The target is the putative toxin RelE3 from Crenothrix polyspora.

Target sequence: MPQIIYSDQSNRDLARLSEFMAKIEPTLRSRVVITIVNAIERLKIFPEIAKPSQDKKYQHMRELFIPFGAAGYAALYEYQEKTDTILIASIRHVREAGYKLNQ

Starting minibinder sequence: QISEFEKMSRRRRSNRALLAILLEAILELIDFLKRPPNLSPEARKEIRDQIRALMDILKGIPGEVKDEMLQILREALKAQ

Here is the predicted structure of the unmutated complex.
Amino acid sequence: MPQIIYSDQSNRDLARLSEFMAKIEPTLRSRVVITIVNAIERLKIFPEIAKPSQDKKYQHMRELFIPFGAAGYAALYEYQEKTDTILIASIRHVREAGYKLNQ
Amino acid sequence: QISEFEKMSRRRRSNRALLAILLEAILELIDFLKRPPNLSPEARKEIRDQIRALMDILKGIPGEVKDEMLQILREALKAQ
């Protein structure tokens, strides 16, 4: 099974996204983390299930949609076949303008 | 050589950052269970299930989680 590695940026994204929901209600922090991480874990079984990103900057990556309530999150990732590794590059809420990879 | 050591250091920092996120969520839920009993048995079970799900995720982080940490968390959960 592939190994999943979260980039520094994706860890900051997960912290940012979960903290935002925690300010609405503290138990939503855990629901966000569980929902995102469990959806990402399924990539171990189906590493290429998500469509390639339509962002020209990241055409070599895939974008996993993660439903949550009426909206959701998206994870930008790459499956590296040579090392059997899934790199999670960035995570965003679907209503955000884009990924924070160049910050 | 230096680049490879830097890559390993960044991976360890990333794993520690994810660990911190998971621990914060777990401890917050345990603390929520300690407060005066205003939760139904069903709500308490839901929160316990969330804690277990987070602990399962935490166990999957390479190289950062020790058995002693898991035992401490399990004992804290049993007290609730």

All structures and outcomes here are a model's predictions about the interface, not laboratory measurements.

## Variant 1: E28D

With E28D, predicted affinity rose. On the binder's first helix, E28 had lain against the target's R29 and formed a salt bridge with it. The shorter aspartate kept the bridge, while binder E24 and A25 moved in against R29. Binder L18 and F32 lost contact with target Y6 and T27, respectively, so the contacts do not clearly explain the gain. This became the working design.

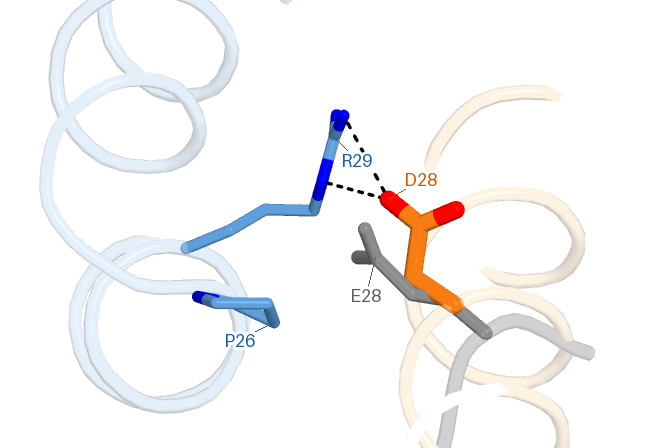
E28D near target P26 and R29, with the old side chain in gray, the new one in orange and target residues in blue. In every panel, a dashed line is a polar contact in that particular model; a bond that most other predictions lack is treated as absent in the text.

## Variant 2: S14A+L18F+A53Q+I57F

S14A+L18F+A53Q+I57F was predicted to bind better. On the first helix, L18 had only grazed the target, whereas F18 settled against target Y6, L14 and V37. A14 traded the serine's contacts with target Y6 for a backbone hydrogen bond to target N11.

On the second helix, Q53 stayed against target I34 and added a hydrogen bond to N38, and F57 extended the isoleucine's coverage of target I34 and V37 to N38. The rings probably filled this largely hydrophobic surface more completely, although this variant alone could not apportion credit. All four substitutions were carried forward.

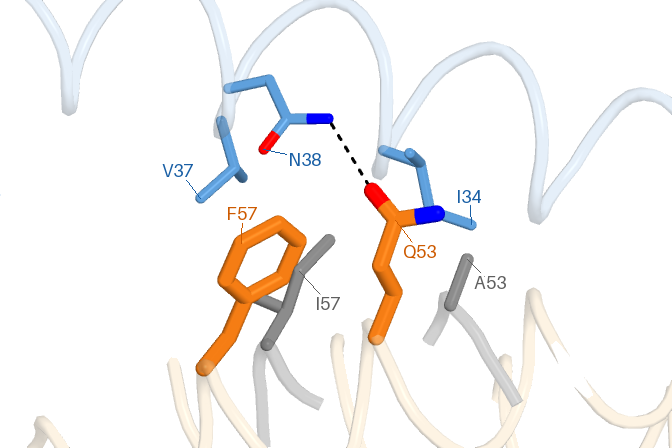
I57F and A53Q beside target I34, V37 and N38.

## Variant 3: F57L

Predicted affinity fell sharply with F57L. The phenylalanine had spanned I34, V37 and N38 on the target helix, but leucine reached only V37. Since both side chains are hydrophobic, the ring's breadth seems to be what mattered. The working design kept F57.

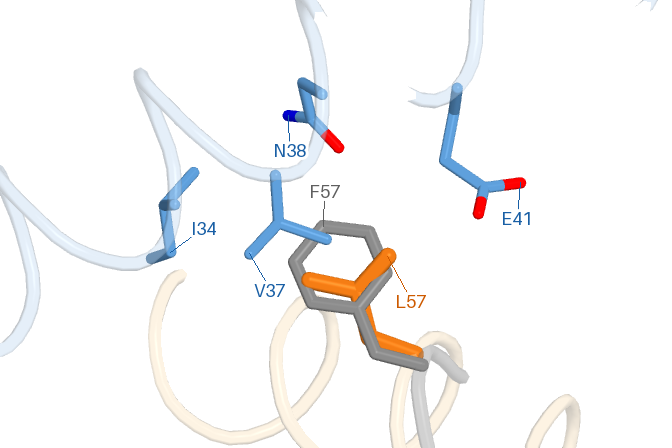
F57L with target I34, V37, N38 and E41.

## Variant 4: R11Q

R11Q left predicted affinity essentially unchanged. Near the start of the binder's first helix, glutamine rested on the target's strand residue I5 just as arginine had. That suggests the contact needs no positive charge. With nothing gained, R11 stayed.

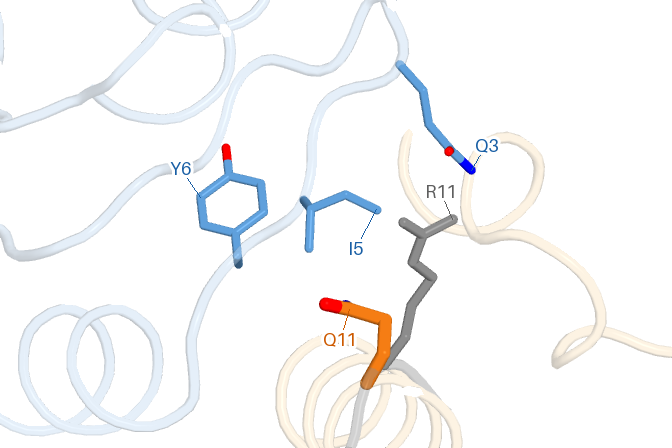
R11Q beside target Q3, I5 and Y6.

## Variant 5: R11I+A17Q+F18N+F32V

R11I+A17Q+F18N+F32V was expected to hurt binding badly. Binder I11 lost its hold on target I5, and the small, polar N18 merely brushed target Y6 and N11, giving up the ring's contacts with L14 and V37. Binder Q17 added a hydrogen bond to target N11, and V32 still met target T27. Lost hydrophobic burial at position 18 was a likely cause, though it was not isolated. None of these substitutions was kept.

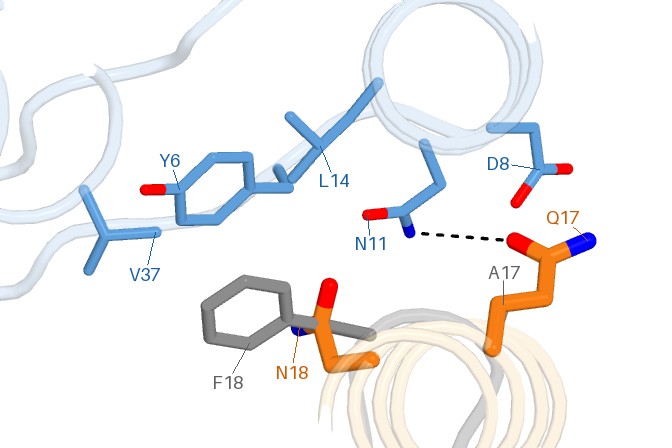
F18N and A17Q among target Y6, D8, N11, L14 and V37.

## Variant 6: I21Q+Q50R

I21Q+Q50R was predicted to bind far worse, and the binder could not be placed reliably. Binder I21 had nestled against target N11, L14 and A15, while Q50 had hydrogen-bonded to target S30 and touched I34. Glutamine may have been too polar for the first site, or arginine repelled by the target's R31 near the second. Both were dropped.

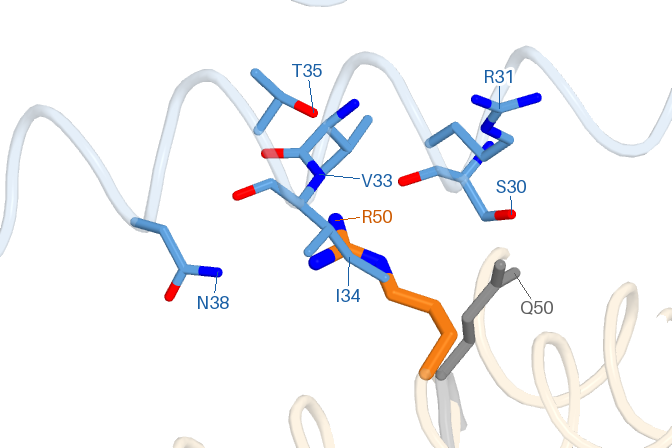
Q50R near target S30, R31, I34 and N38, with the variant laid onto the earlier design's pose.

## Variant 7: F18E+D28E

F18E+D28E brought a steep fall in predicted affinity and left the binding geometry uncertain. Glutamate at binder position 28 had paired with target R29 in the starting design, so its return seems unlikely to explain so large a loss. More plausibly, a carboxylate was poorly tolerated where F18 had covered target Y6, L14 and V37. The working design stood.

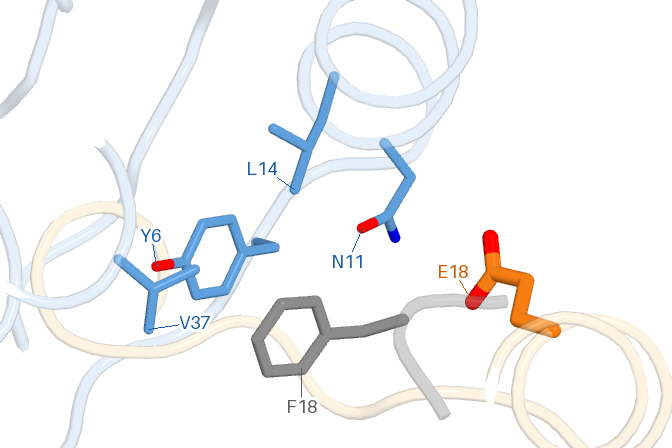
F18E among target Y6, N11, L14 and V37, with the variant laid onto the earlier design's pose.

## Variant 8: R11I+F18N

Predicted binding was much weaker for R11I+F18N, with no dependable model of the complex. These substitutions replaced the binder side chains that had met target I5 and the patch around Y6, L14 and V37. They recurred from variant 5, showing that a large loss did not require A17Q or F32V, but their own effects remained entangled. The pair was set aside.

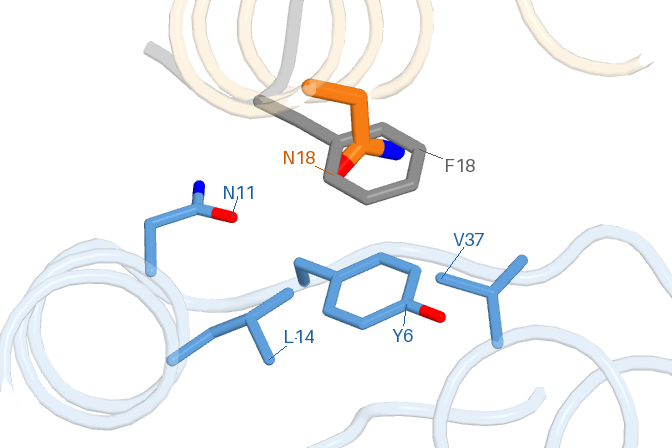
F18N with target Y6, N11, L14 and V37.

## Variant 9: F18M+I21L+F32H+L54K

F18M+I21L+F32H+L54K was expected to hurt greatly, and no trustworthy arrangement emerged. It reshaped both binder side chains lying on target L14, made the contact with target T27 more polar, and put a charge where binder L54 had met target I34. Any of these could have disturbed the fit, and none was adopted.

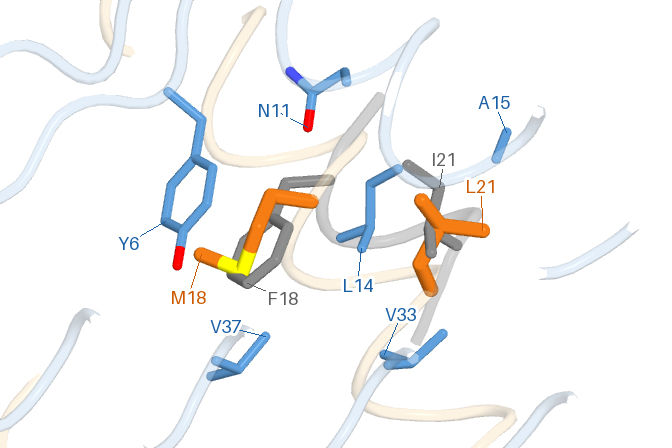
I21L and F18M with target Y6, N11, L14, A15, V33 and V37.

## Variant 10: L54D+P62M

Predicted affinity dropped heavily with L54D+P62M. Binder D54 remained against target I34 and gained a hydrogen bond to S30. In a binder loop, P62 had only skimmed target Q3, and methionine made no lasting contact.

The interface also shifted: binder L22 and I61 found new contacts, but F18 lost target L14, L29 lost target S30, and Q50 lost target I34. Burying a charge beside I34 may have cost more than the hydrogen bond repaid, although removing the proline could also have mattered. Neither substitution was retained.

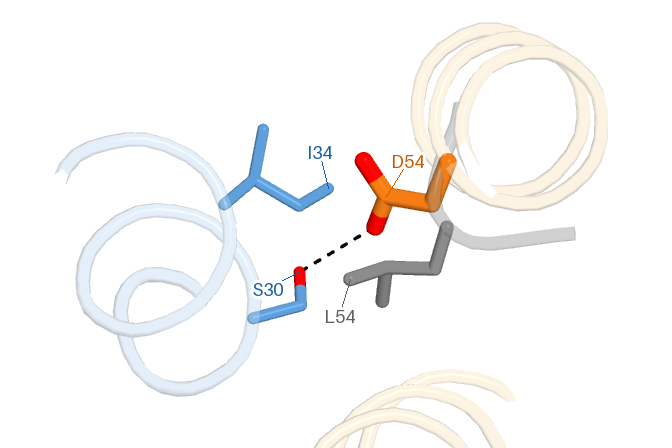
L54D beside target S30 and I34, with the old binder laid onto the new pose.

## Variant 11: F18L

F18L was predicted to bind worse. Restoring the starting leucine preserved the contact with target Y6 but lost those with L14 and V37. This isolated binder position 18 and suggested that the ring bridges the target's strand and helices in a way leucine cannot. F18 remained.

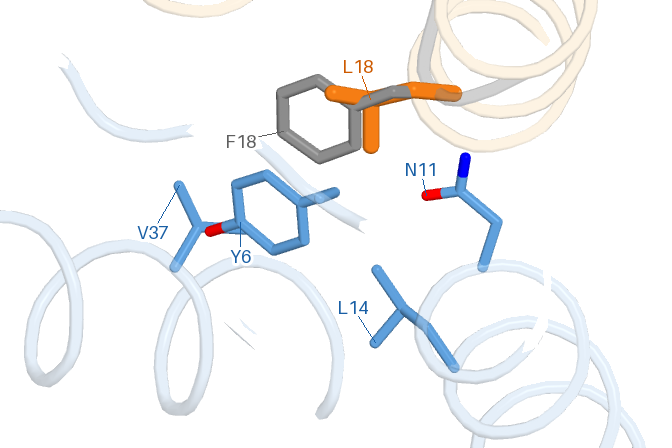
F18L among target Y6, N11, L14 and V37.

## Variant 12: R11F+A17T

For R11F+A17T, predicted affinity fell a long way. Binder F11 did not maintain the contact with target I5, while T17 touched target N11 as alanine had. Farther off, binder I47 met target T27, but A25 left target S30 and Q53 lost its hydrogen bond to target N38. A bulky ring or a branched threonine may have shifted the binder's seating, though the contacts do not say which. The working design was unchanged.

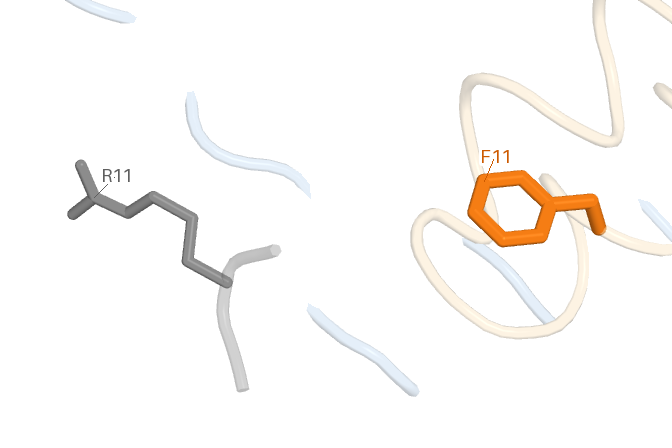
R11F, with the old binder laid onto the new pose and no target residue close enough to draw.

## Variant 13: F18M+E24K+A25G+L54H

F18M+E24K+A25G+L54H was predicted to bind much worse, and its position on the target was unresolved. Besides removing the binder's F18 ring, it reversed the charge of E24, which had formed a salt bridge with target R29. Glutamate's neighbour A25, close against target R29 and S30, became a helix-weakening glycine, and a more polar histidine replaced the leucine facing target I34. The causes could not be separated, and all four were discarded.

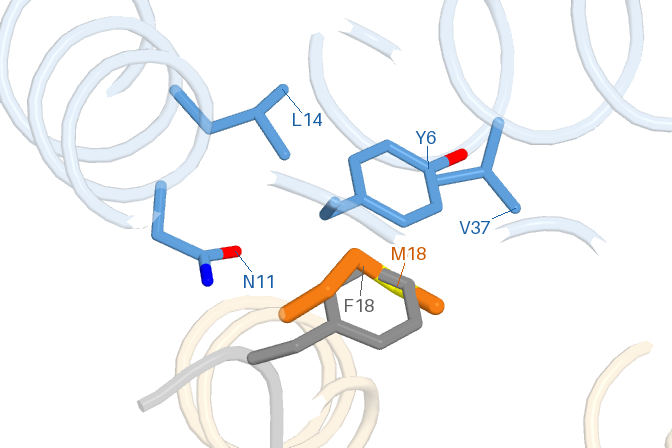
F18M beside target Y6, N11, L14 and V37.

## Variant 14: A25D

A25D alone was expected to hurt severely, leaving no credible placement for the binder. The alanine had fitted closely against target R29 and S30. Although the nearby arginine might seem to invite an acid, there was probably too little room or solvent access for aspartate, which also favors helices less. A25 was kept.

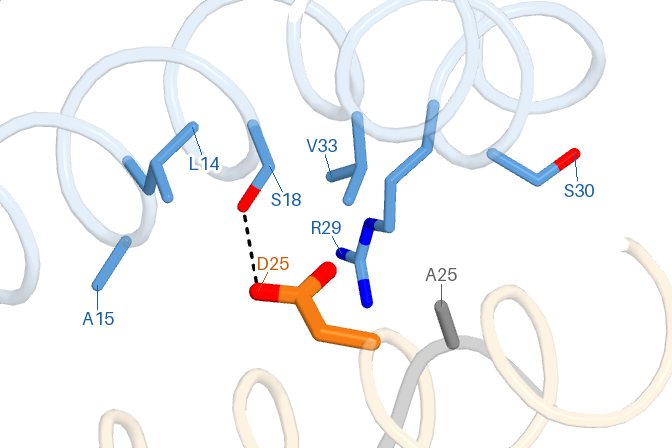
A25D surrounded by target L14, A15, S18, R29, S30 and V33.

## Variant 15: E24T+Q50M

E24T+Q50M was expected to help binding. Binder T24 still touched target R29 but gave up the salt bridge, leaving D28 to pair with that arginine. Binder M50 exchanged the glutamine's hydrogen bond to target S30 for a broader fit along S30, R31 and I34, and the backbone of binder A25 gained a hydrogen bond to S30. Closer packing may have outweighed the lost polar interactions, though neither substitution was tested alone. Both entered the working design.

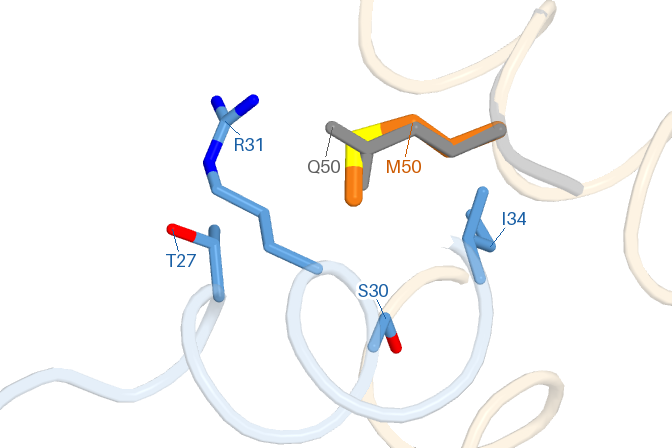
Q50M beside target T27, S30, R31 and I34.

## Variant 16: I2L+E4D

I2L+E4D made no appreciable difference to predicted affinity. Both positions lie at the binder's N-terminal end and had no stable contact with the target before or after these conservative substitutions. They were not carried forward.

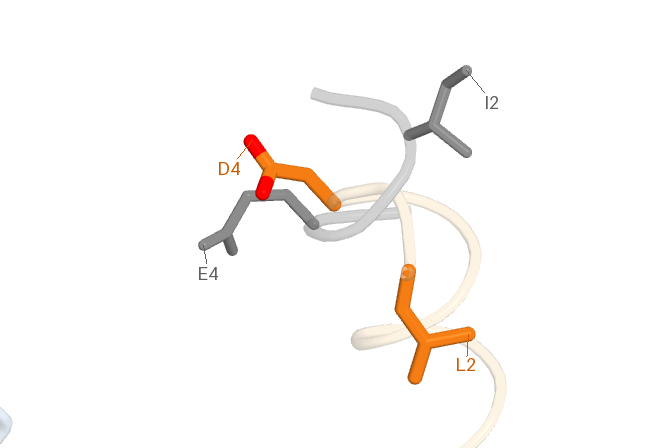
I2L and E4D, with the old binder laid onto the new pose and no target residue close enough to draw.

## What the target favors

The best design was variant 15, carrying S14A+L18F+E24T+E28D+Q50M+A53Q+I57F. It was predicted to bind far better than the starting design, and its interface was modelled with confidence.

Final sequence: QISEFEKMSRRRRANRAFLAILLTAILDLIDFLKRPPNLSPEARKEIRDMIRQLMDFLKGIPGEVKDEMLQILREALKAQ

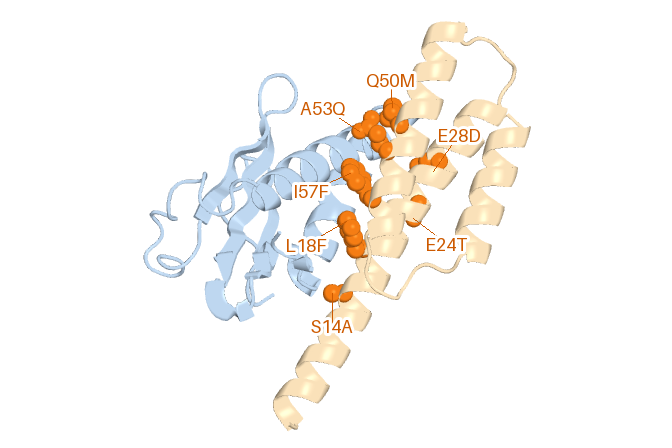
The final complex, with the target in pale blue, the binder in pale orange and side chains that differ from the start as orange spheres.

The predictions favor a hydrophobic core with aromatic rings at binder positions 18 and 57, the first covering target Y6, L14 and V37, and the second I34, V37 and N38. Leucine was predicted to bind worse at either position. Around them, the models support nonpolar side chains at binder I21, against target L14 and A15, at M50 and L54, against target I34, and at L29 and F32, against target T27, though these were not tested singly. Binder position 25 appears to need a small residue such as alanine beside target S30.

Polar partners suit the rim, where binder D28 paired with target R29, binder E46 with target R31, and binder Q53 with target N38. Glutamine served as well as arginine at binder position 11. The predictions argue against shrinking either ring, putting aspartate at position 25 and, less certainly because those substitutions came in combinations, placing polar or charged side chains at binder positions 18, 21 and 54.